# Shaping a helical minibinder against a DUF3237 protein

The target, a DUF3237 domain-containing protein from a Bacteroidales bacterium: MWEAKVKIGQMKVVGESKRGVRRVIPITGGSFSGPKMKGEVLPGGEDWQLVRPDGDTELYARYLLRTHDGHTLQVLNQALMHTDPQSKAFYCKSVLDIEAPENSPYDALNHAIFLGTLTMPQLKAGEEPYVIIGVYKVL

The starting 80-residue minibinder: SDKKILKEFRKLGKDFKKIYKDAGNDKKVKLDVVEKFQYDSFMFYNEHKNNFKSKKNKKEFDKLYDKYSDLFDKLKKELQ

The predicted pose of the binder on its target:
């Protein structure tokens, strides 16, 4: 469907809470591009992360996209991050729920469930931090 | 403290190198280990990058992150 560069801000740490280790990462902007659509990631969203007592991380990101033709989409991206304690195999996959204006070219997004991937870019100190989110329709 | 942050970041790299070596010849597992380390380095760096009191210590922190970033890229290319 698309690939997004999601810019992040300064992490806010709650620390150890009754549910595990809580941290929140602001989403400060970015861009997305795909075969049929492109645009910007709007600032103001957040990724609410929980490191569970079993060591897995739950990621819950909610933010808005602005399409190049001026429509606003909502993204809810829920991920599970797991590292196998013996093999060290790394798993990070997500499910996305997307809301679009029904009277727009993007109404089809209201009628599907999506899967997501996380890829880390090569970044150096001083560069603006971002992550790469791949979005795929469940057929 | 600055020194505690630097010590923890260095330990992250040492732990990675041991785990990477221990993964043997399994390219998929090695790639996973590199991706995990890349994620952990990104998170640790961005958590602490603005928490330094000393410019000298911040500079060392930045250099270490750049070193890790170069290592991720090199290893990913070698593993395909």
């Amino acid at each position: 469907m698309w690939e997004a560069k999601v810019k992040i801000g300064q992490m806010k740490v709650v620390g150890e809470s009754k549910r595990g280790v809580r941290r929140v990462i602001p989403i400060t902007g970015g861009s997305f591009s795909g075969p049929k659509m492109k645009g910007e990631v709007l600032p103001g969203g957040e990724d609410w992360q929980l490191v569970r007592p079993d060591g897995d991380t739950e990621l819950y990101a909610r933010y808005l996209l602005r399409t190049h033709d001026g429509h606003t989409l909502q993204v809810l991206n829920q991920a599970l991050m797991h590292t196998d304690p013996q093999s060290k195999a790394f798993y990070c996959k997500s499910v996305l729920d997307i809301e679009a204006p029904e009277n727009s070219p993007y109404d089809a997004l209201n009628h599907a469930i999506f899967l997501g991937t996380l890829t880390m870019p090569q970044l150096k100190a001083g560069e603006e931090p971002y992550v790469i989110i791949g979005v795929y329709k469940v057929l | 403290s600055d020194k505690k942050i630097l010590k923890e970041f260095r330990k992250l790299g040492k732990d990675f190198k041991k785990i990477y070596k221990d993964a043997g010849n399994d390219k998929k597992v090695k790639l996973d280990v590199v991706e995990k380390f890349q994620y952990d380095s990104f998170m640790f760096y961005n958590e602490h990058k603005n928490n330094f009191k000393s410019k000298k210590n911040k500079k060392e922190f930045d250099k270490l992150y750049d070193k890790y970033s170069d290592l991720f890229d090199k290893l990913k290319k070698e593993l395909q």

The binder's second helix lies across target strands bearing Ile8, Ile25, Met81, Phe90 and Leu118, reaching Gln10 and Met11 in a neighboring loop. Its third helix follows the target loop from Met120 to Ala125.

Every structure and binding outcome here is computed, with no experimental measurement behind it. Each variant mutates the running best, initially the starting binder, and is compared with it.

## Variant 1

The mutations are p.Lys36Gln/p.Phe42His/p.Asp70Glu/p.Asp73Tyr. Binder Phe42 nestles among target Ile8, Met120, Leu123, Pro129, Tyr130 and Val131. Lys36 touches target Thr83 and Phe90, Asp70 forms a salt bridge with target Lys124, and Asp73 meets target Gln122.

Predicted target engagement is sharply reduced. His42 hydrogen-bonds to the target's Tyr130 backbone but leaves Ile8, Leu123 and Val131, and the salt bridge disappears. A polar ring probably suits this greasy pocket poorly.

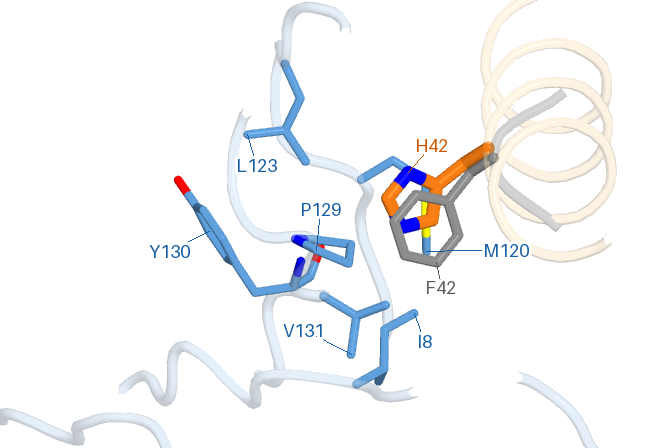
Close-up of p.Phe42His near target Ile8, Met120 and Leu123, with the old side chain gray, the new one orange and target residues blue. In every panel, a dashed line is a polar contact in that particular model; the discussion ignores those that don't recur across predictions.

## Variant 2

Next comes p.Gln38Leu/p.Tyr39Arg/p.Phe42Tyr/p.Asp70Asn. Alongside the Phe42 pocket and Asp70 salt bridge, binder Gln38 hydrogen-bonds to the backbone of target Met120 and Pro121, while Tyr39 rests on target Met81, Leu118 and Met120.

In this binder, the mutations are predicted to cut binding severely. Leu38 cannot make those hydrogen bonds, Arg39 abandons target Met81 and Leu118, and Tyr42 loses target Ile8 and Val131. Bringing charge and a hydroxyl to hydrophobic surfaces is plausibly costly.

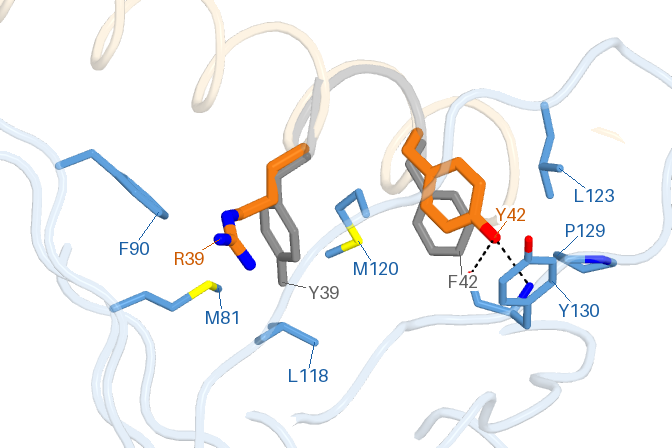
Close-up of p.Phe42Tyr/p.Tyr39Arg with target Met81, Leu118, Met120 and Tyr130.

## Variant 3

In p.Phe42Gly/p.Glu47Trp/p.Ser69Met/p.Lys76Val, the pocket residue changes again. Binder Glu47 contacts target Gln10 and Met11, Ser69 hydrogen-bonds to the target's Leu123 backbone, and Lys76 grazes target Met120.

Computed affinity plunges. The complex has no reliable pose, so new contacts cannot be read. Glycine would empty the pocket and could loosen the helix, though the other mutations may contribute.

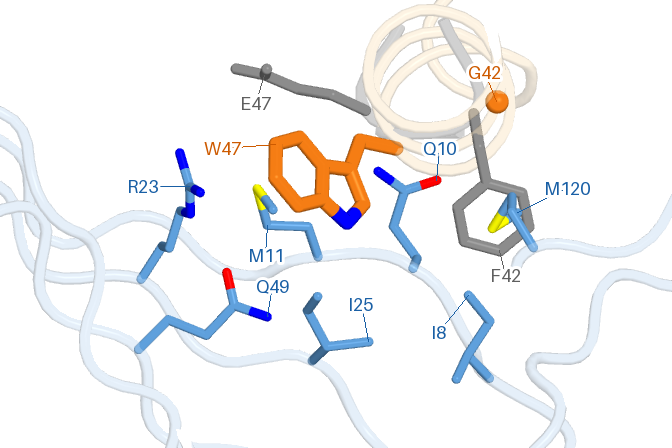
Close-up of p.Phe42Gly/p.Glu47Trp with target Ile8, Gln10, Met11 and Met120.

## Variant 4

This variant carries p.Asp32Thr/p.Tyr45Ile/p.Asn46Phe/p.Glu47His. Binder Asp32 sits against target Ala89 and Phe90. Tyr45 touches target Ala125, Asn46 target Pro129, and Glu47 target Gln10 and Met11.

Modelled engagement is reduced relative to the running best. Phe46 reaches target Ile8, Met11 and Ile25 and gains backbone hydrogen bonds, but binder Phe42 loses target Ile8, Pro129 and Tyr130, and Ile45 makes no lasting contact. The two phenyl rings may compete for space.

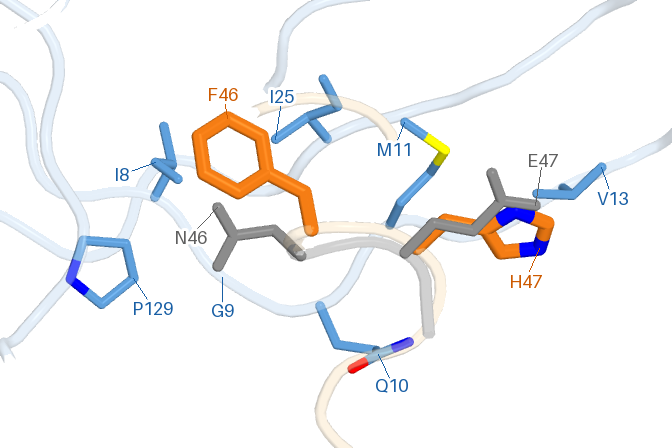
Close-up of p.Asn46Phe/p.Glu47His with target Ile8, Gln10, Met11 and Ile25.

## Variant 5

Here the mutations are p.Glu35Val/p.Tyr39Trp/p.Tyr65Glu/p.Lys76Phe. Binder Tyr39 covers the target's Met81 patch and Tyr65 lies on target Lys124 and Ala125. Glu35 and Lys76 only brush the target.

The combination is predicted to weaken binding greatly. Trp39 now meets target Met11 and Ile25, Val35 and Phe76 find target Val13 and Val21, and Glu65 loses its hold. These new partners suggest a displaced binder, perhaps because tryptophan is too large for the original seat.

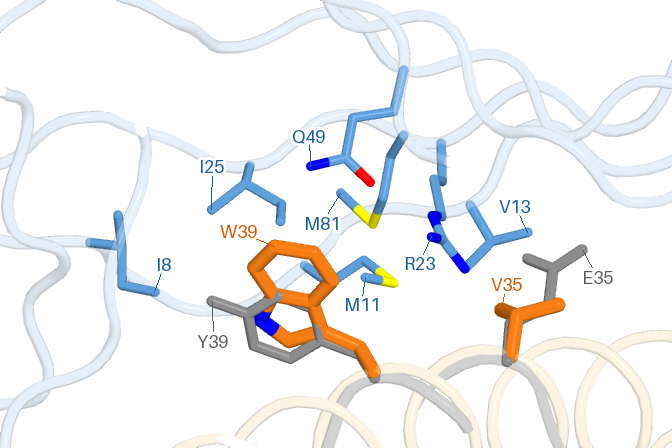
Close-up of p.Tyr39Trp/p.Glu35Val with target Met11, Val13, Ile25 and Met81, the old binder overlaid on the new pose.

## Variant 6

Now consider p.Leu12Met/p.Glu35Tyr/p.Tyr39Phe/p.Ser69Gln. Binder Leu12 has no stable target partner, and Glu35 skims target Phe90. Tyr39 occupies the Met81 patch, while Ser69 bonds to the target's Leu123 backbone.

Expected affinity holds about steady. Phe39 keeps target Met81, Leu118 and Met120, suggesting the hydroxyl is dispensable. Tyr35 settles on target Phe90, possibly offsetting the lost Ser69 bond and thinner packing around binder Phe42.

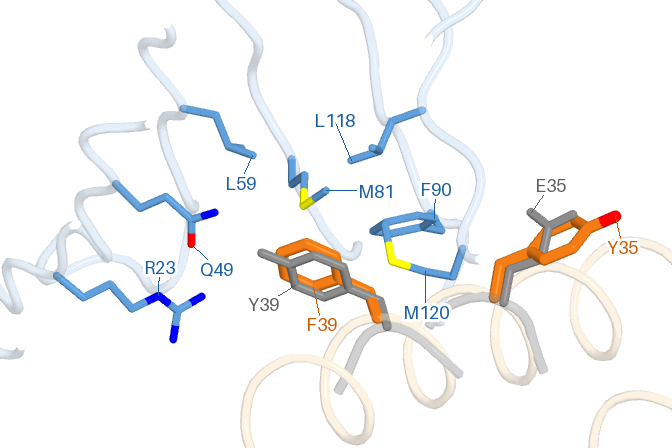
Close-up of p.Tyr39Phe/p.Glu35Tyr with target Met81, Phe90, Leu118 and Met120.

## Variant 7

The set p.Glu35Tyr/p.Lys36Glu/p.Gln38Glu falls entirely in the second helix. Binder Glu35 and Lys36 border target Phe90, and Gln38 bonds to the target backbone at Met120 and Pro121.

Predicted engagement falls far below the running best. Glu36 hydrogen-bonds to target Thr83, but Glu38 loses the backbone bonds, as a carboxylate cannot donate to carbonyls. Since variant 6 tolerated Tyr35, the new acids beside hydrophobic target residues are the likelier problem.

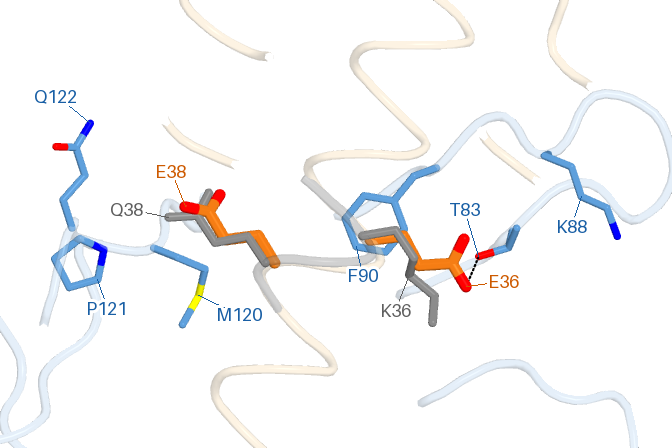
Close-up of p.Lys36Glu/p.Gln38Glu with target Thr83, Phe90, Met120 and Pro121.

## Variant 8

With p.Glu47Ser/p.Asn50Thr/p.Tyr65Asp, both target loops are involved. Binder Glu47 and Asn50 hydrogen-bond to target Gln10, and Tyr65 leans on target Lys124 and Ala125.

These mutations strongly reduce modelled binding. Ser47 and Thr50 preserve the Gln10 bonds, whereas Asp65 scarcely reaches target Ala125 and binder Phe42 slips off target Leu123. As in variant 5, trading the ring at 65 for an acid may leave that loop unsupported.

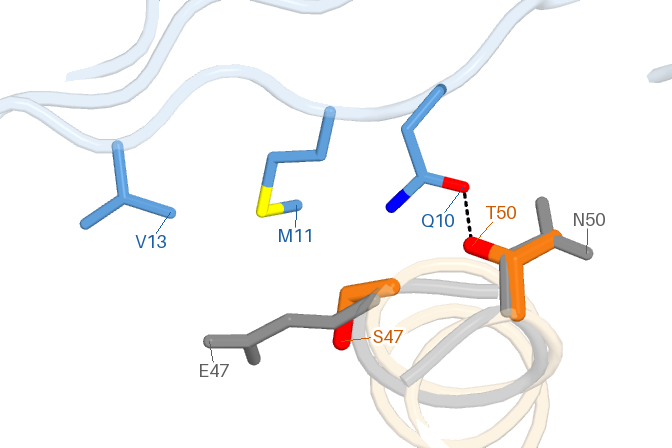
Close-up of p.Glu47Ser/p.Asn50Thr with target Gln10, Met11 and Val13.

## Variant 9

The next variant is p.Asp32Ser/p.Lys36Arg/p.Asn46Phe. Binder Asp32 and Lys36 both touch target Phe90, while Asn46 meets target Pro129.

Under these mutations, predicted affinity goes down. Ser32 retains a backbone hydrogen bond to target Phe90 but stops packing against it. Arg36 approaches target Lys88, where like charges may repel. Phe46 adds target Leu123, while binder Phe42 again loses target Tyr130.

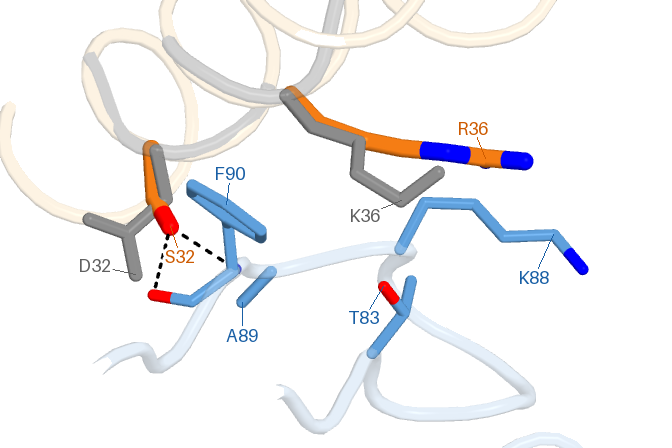
Close-up of p.Asp32Ser/p.Lys36Arg with target Thr83, Lys88, Ala89 and Phe90.

## Variant 10

All three helices change in p.Ile19Trp/p.Val33Gln/p.Ser69Phe. Binder Ile19 rests against target Lys88, which Val33 just grazes, and Ser69 bonds to the target's Leu123 backbone.

Computed engagement is much reduced. Trp19 keeps target Lys88, and Gln33 bonds to the target's Ser87 backbone. Phe69 spreads over target Gln122 to Lys124 without serine's hydrogen bond, and binder Asp32 lets go of target Phe90. Added bulk at both edges may disturb the fit.

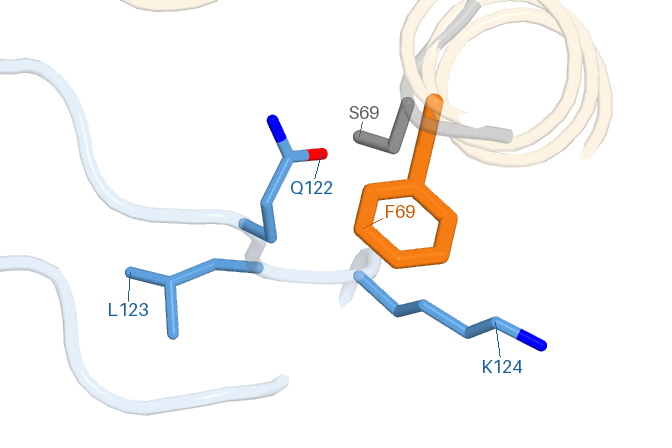
Close-up of p.Ser69Phe with target Gln122, Leu123 and Lys124.

## Variant 11

This time the set is p.Ile19Gln/p.Glu35Val/p.Asp66Glu/p.Ser69Ala. Binder Ile19 contacts target Lys88 and Glu35 skims target Phe90. Asp66 and Ser69 bond to the target backbone at Ala125 and Leu123, respectively.

The mutations are expected to lower binding steeply. Glu66 keeps its bond, but Gln19 disengages and Ala69 loses the Leu123 link. Variant 6 absorbed that same loss, so several weakened contacts probably add up here.

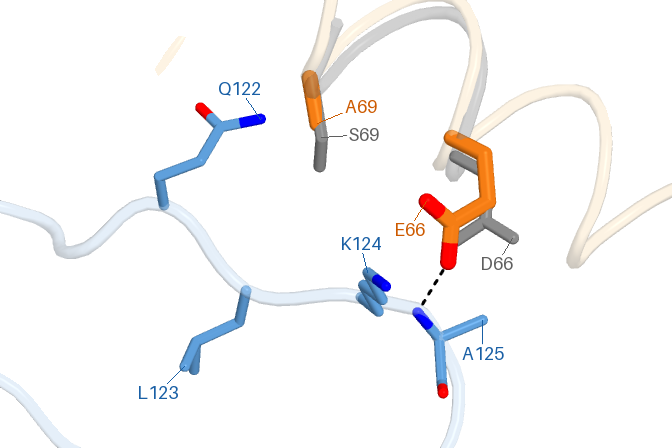
Close-up of p.Asp66Glu/p.Ser69Ala with target Gln122 through Ala125.

## Variant 12

In p.Gln38Leu/p.Glu47Asp/p.Asp62Asn/p.Tyr65Gln, binder Gln38 starts out bonded to the backbone of target Met120 and Pro121, and Glu47 to target Gln10. Asp62 and Tyr65 flank target Ala125.

Modelled affinity declines. Leu38 offers only packing, and the shorter Asp47 hardly reaches target Gln10 or Met11. Gln65 gains a bond to the target's Leu123 backbone but leaves Lys124, apparently too little compensation.

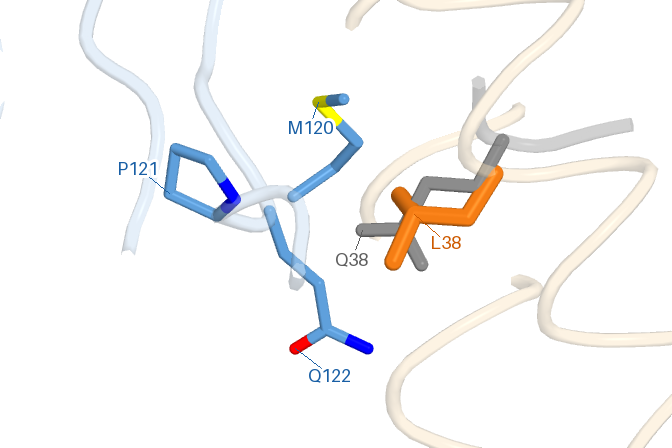
Close-up of p.Gln38Leu with target Met120, Pro121 and Gln122.

## Variant 13

The mutations are p.Phe42Leu/p.Asn46Leu/p.Tyr65Phe. Binder Phe42 fills the pocket between target Ile8 and Leu123, Asn46 touches only target Pro129, and Tyr65 lies on target Lys124 and Ala125.

Predicted engagement is improved, and this becomes the running best. Leu42 covers just target Met120 and Leu123, while Leu46 takes Ile8, Ile25 and Pro129, its backbone bonding to Gln10 and Met11. Phe65 adds target Leu123. Two leucines may share this surface better than the two rings of variants 4 and 9, although no mutation is tested alone.

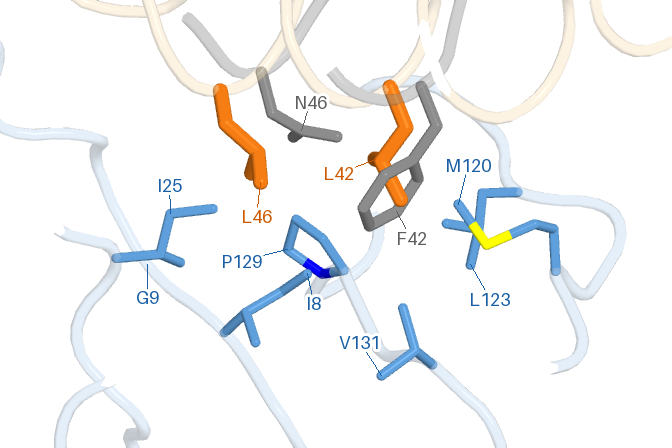
Close-up of p.Phe42Leu/p.Asn46Leu with target Ile8, Ile25, Met120, Leu123 and Pro129.

## Variant 14

On that background comes p.Glu35Lys/p.Gln38Ser/p.Tyr39Phe/p.Asn57Tyr. Binder Glu35 now rests on target Phe90, and Gln38 merely packs against target Met120. Tyr39 hydrogen-bonds to target Arg23 and Gln49, while Asn57 has no steady partner.

The set boosts predicted binding and is carried forward. Phe39 gives up those hydrogen bonds and adds target Leu59 and Leu118 to Met81 and Met120. Lys35 and Ser38 keep their predecessors' partners, and Tyr57 stays uninvolved. Binder Leu42 gains target Ile8, though Asp70 loses its salt bridge. Better hydrophobic packing may be responsible, but Phe39 also appeared in the neutral variant 6.

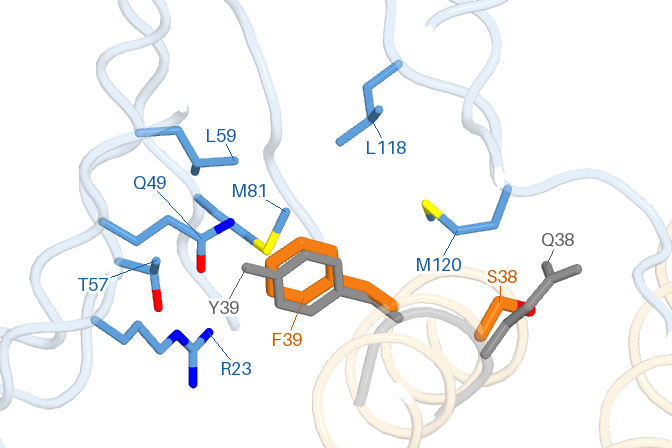
Close-up of p.Tyr39Phe/p.Gln38Ser with target Arg23, Leu59, Met81, Leu118 and Met120.

## Variant 15

Next is p.Val33Ile/p.Lys35Phe/p.His48Phe. Binder Lys35 lies against target Phe90, while Val33 and His48 only brush target Lys88 and Gln10, respectively.

Computed affinity stays about level, leaving the running best in place. Ile33 meets target Lys88 and Phe35 extends to target Cys92, Leu118 and Met120, but binder Phe39 loses Leu118. The new ring may partly take over surface that was already covered.

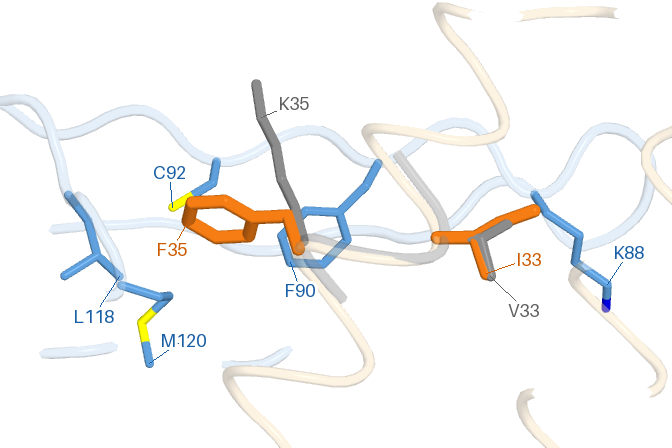
Close-up of p.Lys35Phe/p.Val33Ile with target Lys88, Phe90, Cys92 and Leu118.

## Variant 16

This variant carries p.Val29Lys/p.Asp73Tyr/p.Lys76Ile. Binder Val29 grazes target Ser87 and Lys88, Asp73 touches target Gln122, and Lys76 now bonds to the target's Met120 backbone.

Predicted engagement is comparable to the running best, which is retained. Lys29 lies against target Lys88, Tyr73 keeps target Gln122, and Ile76 loses contact. These rim positions seem tolerant.

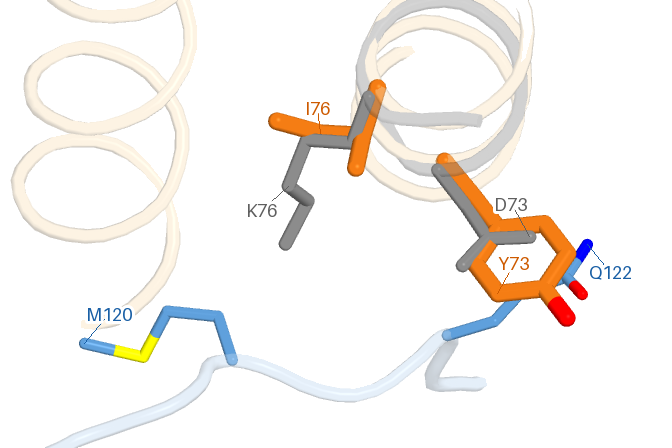
Close-up of p.Asp73Tyr/p.Lys76Ile with target Met120 and Gln122.

## What this target wants

The best design is variant 14, which includes the mutations of variant 13: SDKKILKEFRKLGKDFKKIYKDAGNDKKVKLDVVKKFSFDSLMFYLEHKNNFKSKKYKKEFDKLFDKYSDLFDKLKKELQ

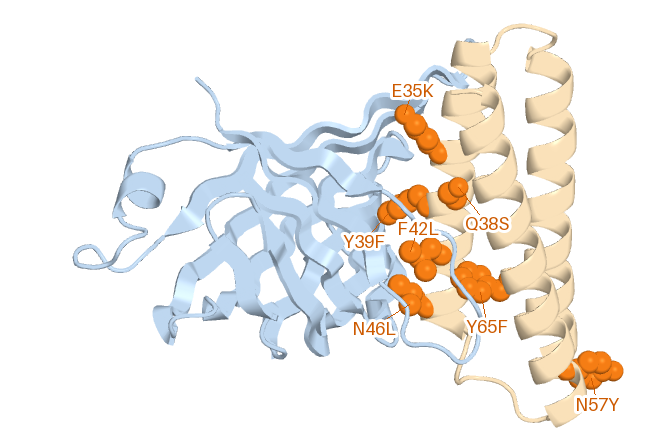
The final complex, with the target pale blue, the binder pale orange and side chains that differ from the start as orange spheres.

The predictions favor a hydrophobic stripe of moderately sized side chains on the binder's second helix. Phe39 covers target Leu59, Met81, Leu118 and Met120. Leu42 and Leu46 share target Ile8 and reach Leu123 and Ile25, respectively, with Met43 alongside on target Met11. From the third helix, Phe65 supports target Leu123 and Ala125.

Around that core, they favor keeping binder Asp32 and Lys36 by target Phe90, Glu47 and Asn50 by target Gln10, and Asp66 and Ser69 on the target's loop backbone. A small serine suits position 38, while 73 and 76 appear permissive.

Since mutations always come in groups, the cautions are inferences. The predictions disfavor polar rings or glycine at 42, arginine or tryptophan at 39, phenylalanine at both 42 and 46, acids at 36 and 38, and losing the ring at 65. Extra contacts alone do not reliably raise predicted affinity; a compatible fit between neighboring side chains seems to matter more.